Designing a minibinder against Acb1

The chemical problem at this site was how to cover aromatic, aliphatic and proline side chains, spread over helices and a loop, while accommodating the acids and bases among them. The target was the anti-CBASS protein Acb1 from Yoloswagvirus, and the binder had 63 residues. All structures and binding outcomes here were computed, not measured.

Target sequence: MMKVTLPISNSSAQDSAGGYWEVRPDGPSEQVIRQIASSIMDLDDLADDLHVTLAYDNTNPQVAAELMPDAEFHATISGVALFGAGDNSILVLLLDSPELQAEHQRIHACGCAKFDHSPYNPHVSIKKDAQQRDLDFLQDWLLKPGTPPIDLLFTGQRREHLDAE

Starting binder: MPEYDVMILSVISDNGRVRPVEFETVADEDELDAVLAAAREDESVALARARRRGGPPVREVRR

Folding the sequences together gives this model.
């Protein structure tokens, strides 16, 4: 499956082939995320491809950011959120990471035709069709005041081309 | 029999960063007492938080 094959119906602009960059948790970090997910879902439903999107550009096929496959990006879990609309919300773990922020900006500076003023919110999606009770549970379990921030490490940066097969 | 999940957060040395989280499931309150007692004695553990399975957090050991 091409992760960069986002439904074109979710885009407001005419989509063209471009770039998609992501990183993945290292082994220990993946296991932490899987243990967190197990508290709110059957792990058989968790995607095999946990990742953080670094950047994508579906309007500029000339994106030429150098791939940094061995770079390591430290992050902490800073929050949980429901992304999406209505009953189709996706539960995500929000990340605080100056390193992911900097890499997002580097990639966009290398190839994006447009300056993007929207804040980049690095995250890992863990549960589709999630409910408010899932978010409330994880907030209480992971993010009660006084809980030390949980560290994760991301690496294995990869790039997918957005093309019309 | 009640089961408990325990999340154990350890702090790595001089920057206060939590090393990888450990999770345990224990079968009863005696096992829970033992896990929390071990966490209390381990100076690297910043927090151990327990809940009944499916429920809210009910016990905690903090450093």

Each candidate was built from the incumbent, the best design so far, and compared with it. Changes were always made in the binder.

The first candidate was Asp5→Tyr/Val21→Phe/Pro57→Asn. Asp5, in the first strand, grazed target Trp141; Val21, in the second, lay against target Val32 and Ile150; and Pro57, in a loop, rested on target Asp140 and Trp141. In silico, the combination looked like a large downgrade. It could not be docked with confidence. The added rings may have crowded the interface, but no single change could be blamed.

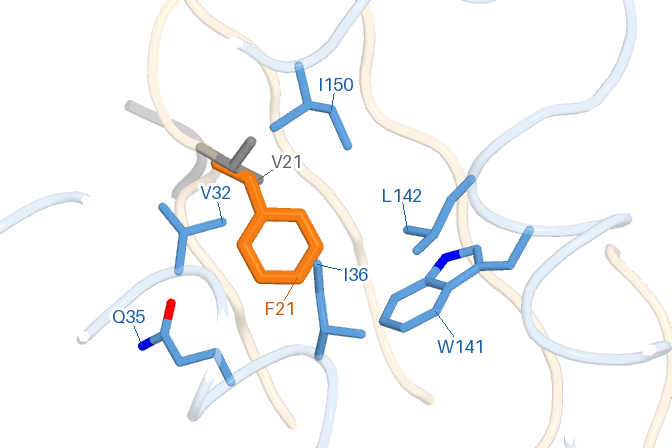
Val21→Phe near target Val32 and Ile150, with the old side chain gray, the new one orange and target residues blue. Dashes in these pictures mark polar contacts in a single prediction; the text counts only contacts that most of the models share.

Met7→Phe replaced a first-strand side chain that leaned on target Trp141. With this change, the target was predicted to be held more weakly. No reliable pose emerged. Perhaps a flexible methionine could settle around the indole where a rigid phenyl ring could not.

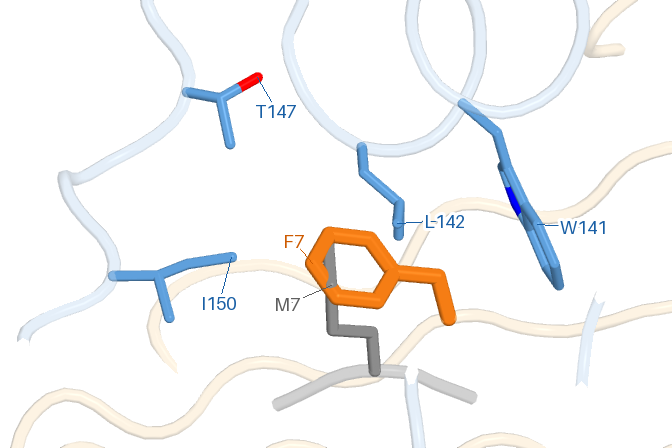
Met7→Phe with target Trp141, Leu142, Thr147 and Ile150.

Next came Asp5→Ser/Phe23→Leu/Arg51→Ala. Asp5 only brushed target Trp141, Phe23 in the second strand touched target Gln35, and Arg51 in the third lay on target Phe137 and Trp141. Placed in the incumbent, these changes shifted predicted binding favorably, and all were carried forward. The binder moved: Ser5 now packed against Trp141 and made a backbone hydrogen bond with it, while Leu23 made one with Gln35 and also reached target Ile36 and Trp141. Ala51 retained both aromatic partners. Binder Met7 gained target Leu142, and binder Arg53 bonded to the backbone of target Ser39, although binder Leu47 drew away from target Thr147 and Pro148. Smaller side chains may have let the sheet sit closer, but the credit belonged to the set.

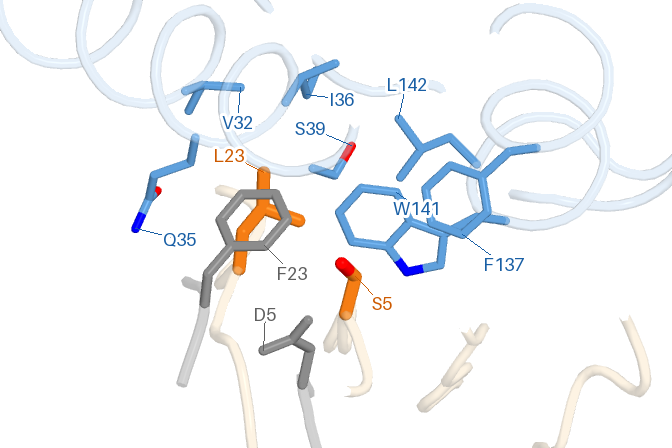
Phe23→Leu and Asp5→Ser with target Gln35, Ile36 and Trp141.

In Leu23→Phe/Ala51→Arg/Arg62→Gln, the outgoing Leu23 had touched target Gln35, Ile36 and Trp141, Ala51 the Phe137 and Trp141 rings, and fourth-strand Arg62 just the edge of target Gly146. The variant looked like a far worse binder in the model. Phe23 lacked the Ile36 contact and backbone bond, Arg51 extended to target Ser39, and Gln62 bonded to the Gly146 backbone. Binder Ser5 lost Trp141 and Met7 lost Leu142, suggesting that something in the set had undone the closer seating.

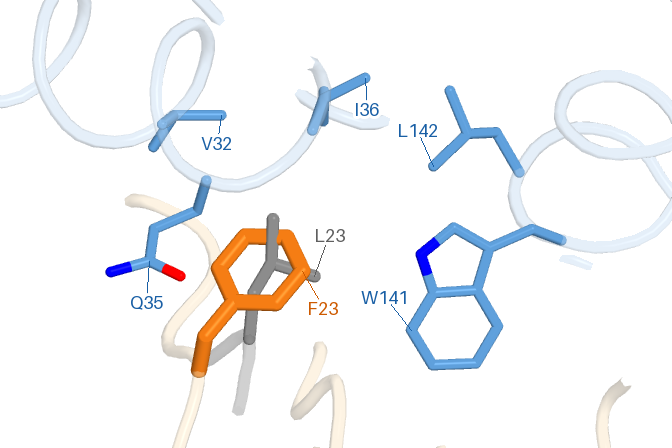
Leu23→Phe with target Val32, Gln35, Ile36 and Trp141.

Pro20→Tyr changed a loop residue with no persistent target contact. The variant lost much of its predicted affinity. Tyr20 merely skimmed target Pro28 and Val32. Binder Arg17 gained a salt bridge to target Asp151, but Ser5 lost its bond with Trp141 and Arg53 left Ser39 and Ile40. The proline may have been holding the approach to the second strand in shape.

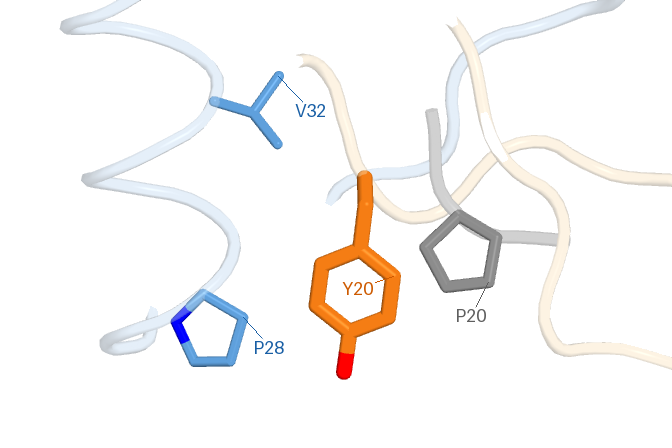
Pro20→Tyr with target Pro28 and Val32.

Glu22→Ala removed a second-strand carboxylate that had no regular partner on the target. The calculation marked it as a downgrade. Ala22 found no partner either, while binder Arg53 slipped off target Ile40 and Phe137. The local contacts did not explain this.

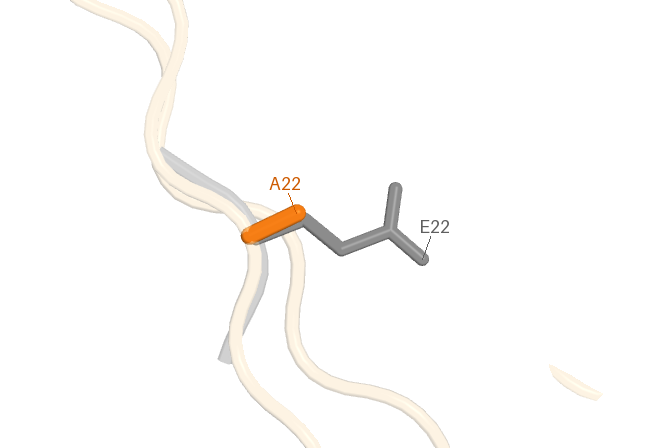
Glu22→Ala, with no target residue close enough to draw.

The next candidate was Ala51→Pro/Arg53→Gln/Arg62→Leu. Ala51 sat on the target's aromatic pair, Phe137 and Trp141; loop residue Arg53 bonded to the target Ser39 backbone and lay along Ile40 and Phe137; and Arg62 grazed target Gly146. Had these been adopted, the expected grip would have been far weaker. The model found no convincing complex. Proline lacks an amide hydrogen and could have disrupted the strand, though losing the arginines may also have mattered.

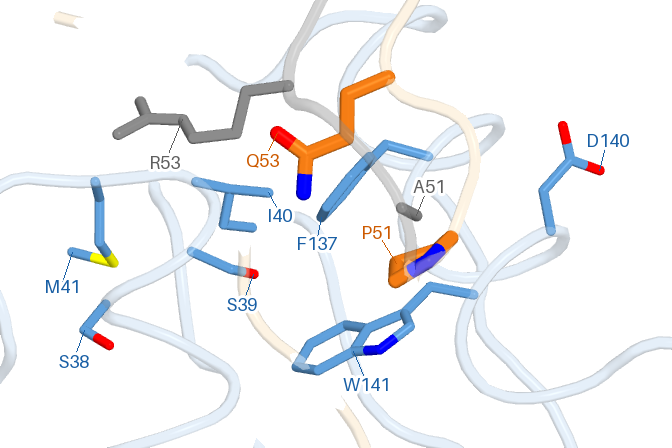
Arg53→Gln and Ala51→Pro, laid onto the incumbent's pose, with target Ser39, Ile40, Phe137 and Trp141.

Ala51→Arg was then tested alone, replacing the methyl group against target Phe137 and Trp141. In the incumbent, it shifted computed binding very unfavorably. No trustworthy pose remained. Arginine had fitted here in the starting design, but the newer arrangement apparently left little room for a long, charged side chain. This also made it a suspect in the earlier triple change that restored it.

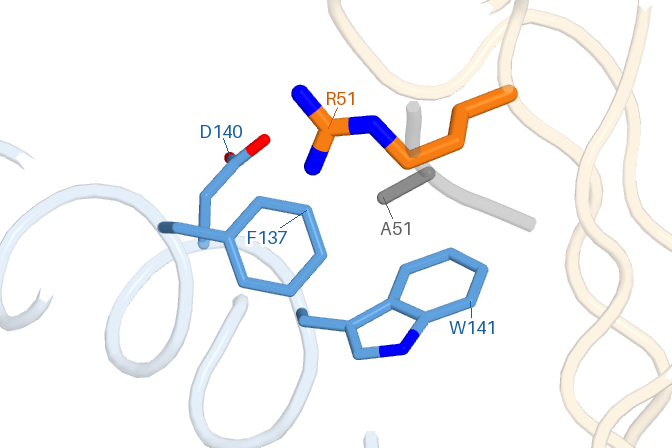
Ala51→Arg with target Phe137, Asp140 and Trp141.

Arg49→Ala shortened a third-strand residue that lay against target Trp141, Lys144 and Thr147, hydrogen bonding to Thr147 and the Trp141 backbone. The variant was modelled as a far worse binder. Its placement became uncertain. Arginine offers a long aliphatic stem for packing and a guanidinium tip for donating hydrogen bonds, and both were probably useful here.

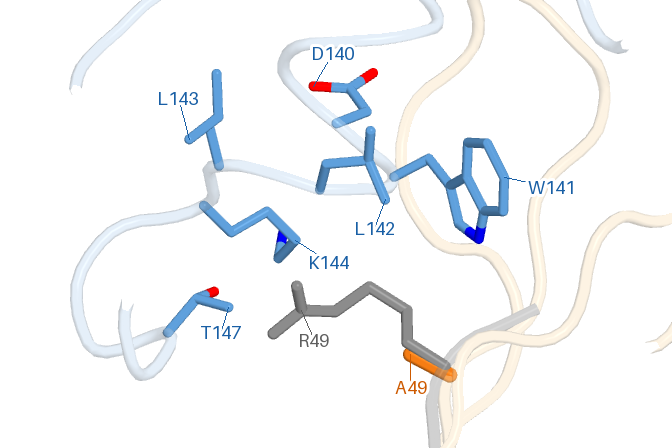
Arg49→Ala, laid onto the incumbent's pose, with target Trp141, Lys144 and Thr147.

Ala50→Glu/Ala51→Met/Arg53→Met followed. Third-strand Ala50 had slight contact with target Trp141, Ala51 met the aromatic pair, and Arg53 spanned target Ser39, Ile40 and Phe137. Predicted affinity fell steeply. There was no dependable pose to inspect. Met51 fitted the suspicion that bulk was unwelcome there, but the new charge and the lost arginine were possible causes too.

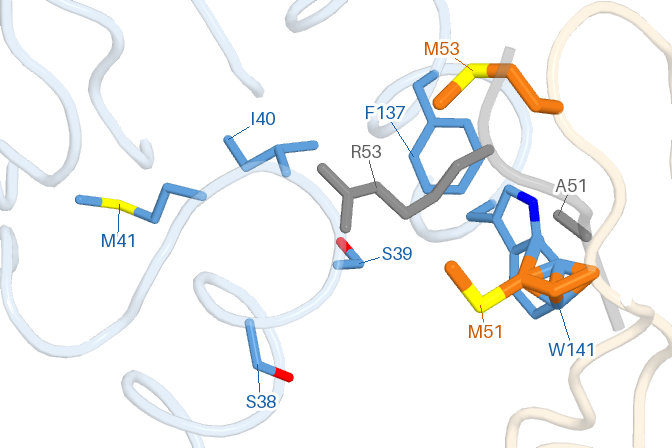
Arg53→Met and Ala51→Met with target Ser39, Ile40, Phe137 and Trp141.

Leu47→Ile/Arg49→Gly/Arg53→Gly altered a third-strand leucine that brushed target Thr147 and Pro148, along with the arginines on target Trp141 and Ser39, respectively. Checked computationally, it looked like a major downgrade. The binder found no settled position. Glycine would have removed both arginine side chains' interactions and probably loosened the backbone.

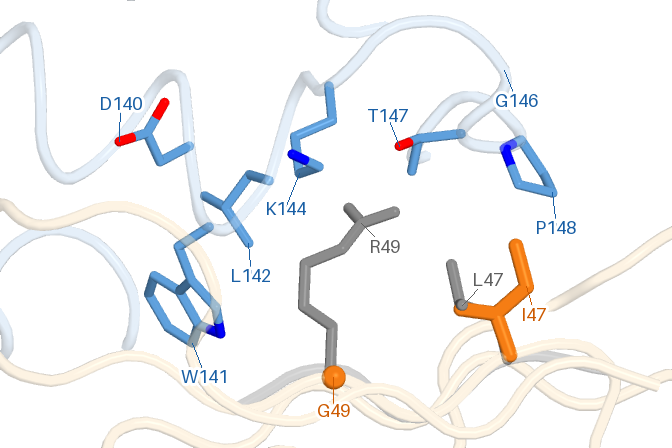
Arg49→Gly and Leu47→Ile, laid onto the incumbent's pose, with target Trp141, Lys144, Thr147 and Pro148.

Arg49→His put an imidazole in place of the arginine touching target Trp141, Lys144 and Thr147. With it, the target was expected to be held much more weakly. The docking was again unreliable. Histidine can hydrogen bond, but it is shorter and mostly neutral, so polarity alone seemed insufficient.

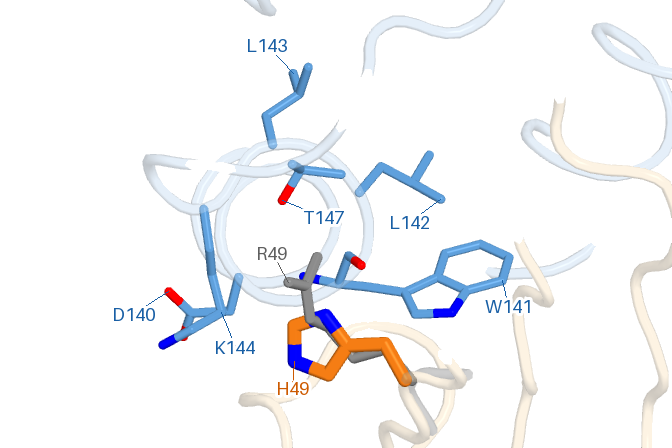
Arg49→His, laid onto the incumbent's pose, with target Trp141, Lys144 and Thr147.

Ser5→Gln/Arg49→Val/Arg53→Ile replaced the serine and arginine that both bonded with target Trp141, plus the arginine along target Ile40 and Phe137. Together they moved predicted binding sharply for the worse. No clear pose was obtained. Valine suits a strand but lacks arginine's reach and side-chain donors, a plausible cause that was not isolated here.

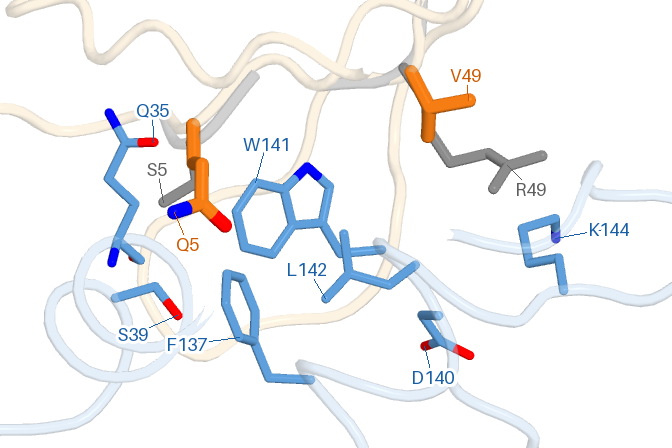
Arg49→Val and Ser5→Gln, laid onto the incumbent's pose, with target Phe137, Trp141 and Lys144.

Then came Ser5→Leu/Val6→Phe/Val21→Met. Ser5 was bonded to target Trp141, its neighbor Val6 barely reached that residue, and Val21 touched target Val32 and Ile150. In the model, this looked like a worse binder than the incumbent. The pose shifted: Leu5 covered target Ser39, Phe137 and Trp141 without the backbone bond, Phe6 stayed peripheral, and Met21 moved to target Ile36. Binder Leu23 and Arg49 each lost a backbone bond as well. Extra hydrophobic contact apparently did not pay for disturbing the seating.

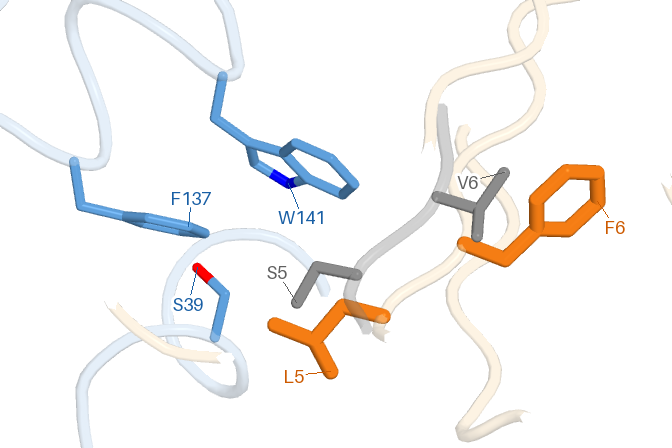
Ser5→Leu and Val6→Phe with target Ser39, Phe137 and Trp141.

Leu23→Phe, on its own, replaced the residue that touched target Gln35, Ile36 and Trp141 and made a backbone bond with Gln35. The variant gained a great deal of predicted affinity and became the incumbent. Phe23 gave up that bond but kept those packing partners and added target Val32. Binder Arg53 lost its Ser39 bond and came near the like charge of target Lys127. The larger ring probably filled the hydrophobic patch better. Since the same change had failed alongside Arg51 and Gln62, its value evidently depended on the rest of the binder.

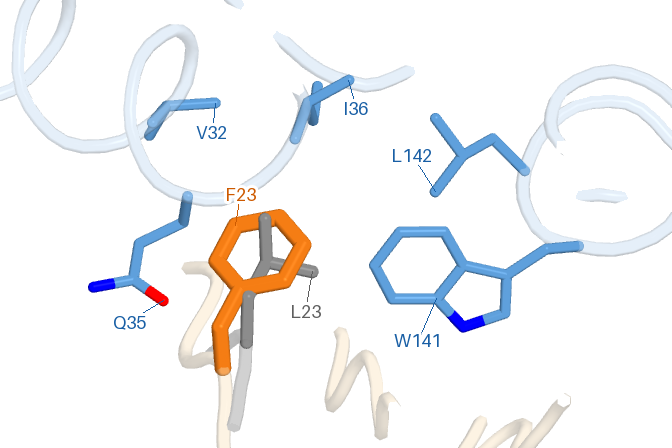
Leu23→Phe with target Val32, Gln35, Ile36 and Trp141.

Arg17→Leu/Val18→Pro/Arg49→Ala involved two loop residues and the arginine on target Trp141. Arg17 had packed against target His74, made a backbone bond with it and formed a salt bridge with target Glu99, while Val18 touched target Asp151 and Leu153. In silico, this was a large downgrade. No credible pose survived. Ala49 had been damaging by itself earlier, so the cost of the loop changes could not be judged.

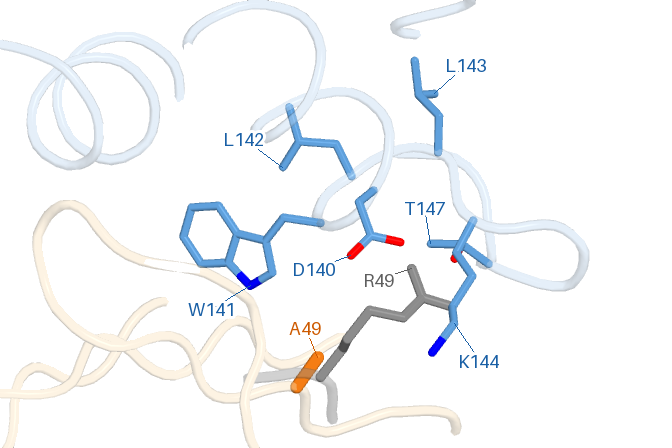
Arg49→Ala with target Trp141, Lys144 and Thr147.

Asn15→Asp/Glu24→Arg/Ala48→Val changed residues in a loop, the second strand and the third, none in sustained contact with the target. Had they been adopted, the predicted hold would have been weaker. The replacements stayed out of contact, but binder Arg17 lost its salt bridge to target Glu99. Nearby Asp15 may have competed for that arginine, though this was not tested separately.

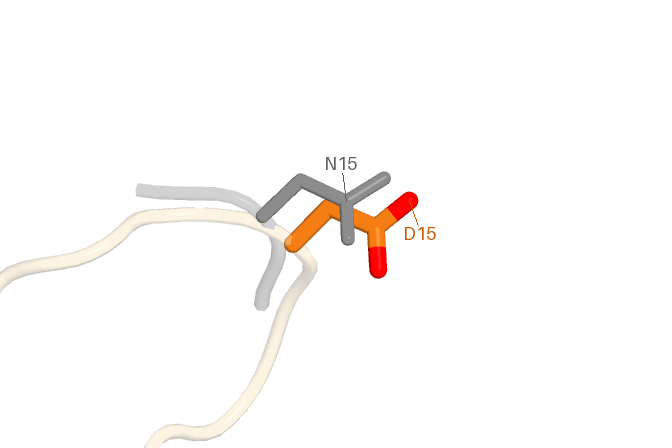
Asn15→Asp, with no target residue close enough to draw.

The best design overall was the one produced by the lone Leu23→Phe change. Because that restored the original residue, it differed from the start only by Asp5→Ser/Arg51→Ala, yet it was predicted to bind far better, with a confidently modelled interface.

Final binder: MPEYSVMILSVISDNGRVRPVEFETVADEDELDAVLAAAREDESVALARAARRGGPPVREVRR

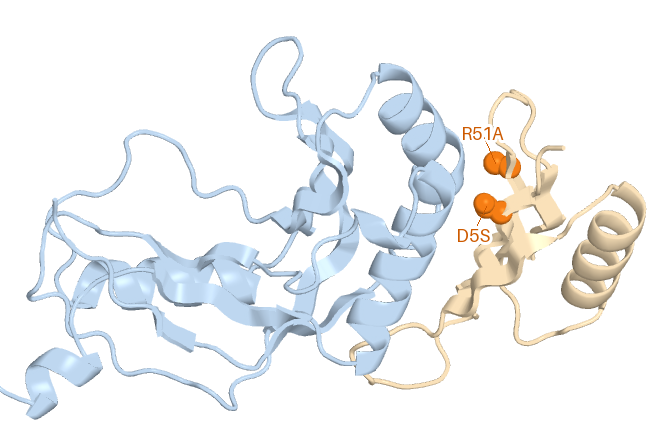
The final complex, with the target pale blue, the binder pale orange and side chains that differ from the start as orange spheres.

The predictions favored a binder gathered closely around target Trp141. That meant small residues, serine at binder position 5 and alanine at 51, with flexible Met7 reaching target Leu142 and Ile150, and aromatic Phe23 covering target Val32, Gln35 and Ile36. Position 49 needed arginine's length and hydrogen bonding toward target Trp141 and Thr147, as no replacement was tolerated. At the edges, binder Arg17 paired with target Glu99 and Arg53 with target Asp134, although neither was tested alone. The predictions argued against bulk at 51, phenylalanine at 7 and, less conclusively, larger residues at 5 and 21. They also favored keeping binder Pro20 and Glu22, which mattered without steadily touching the target.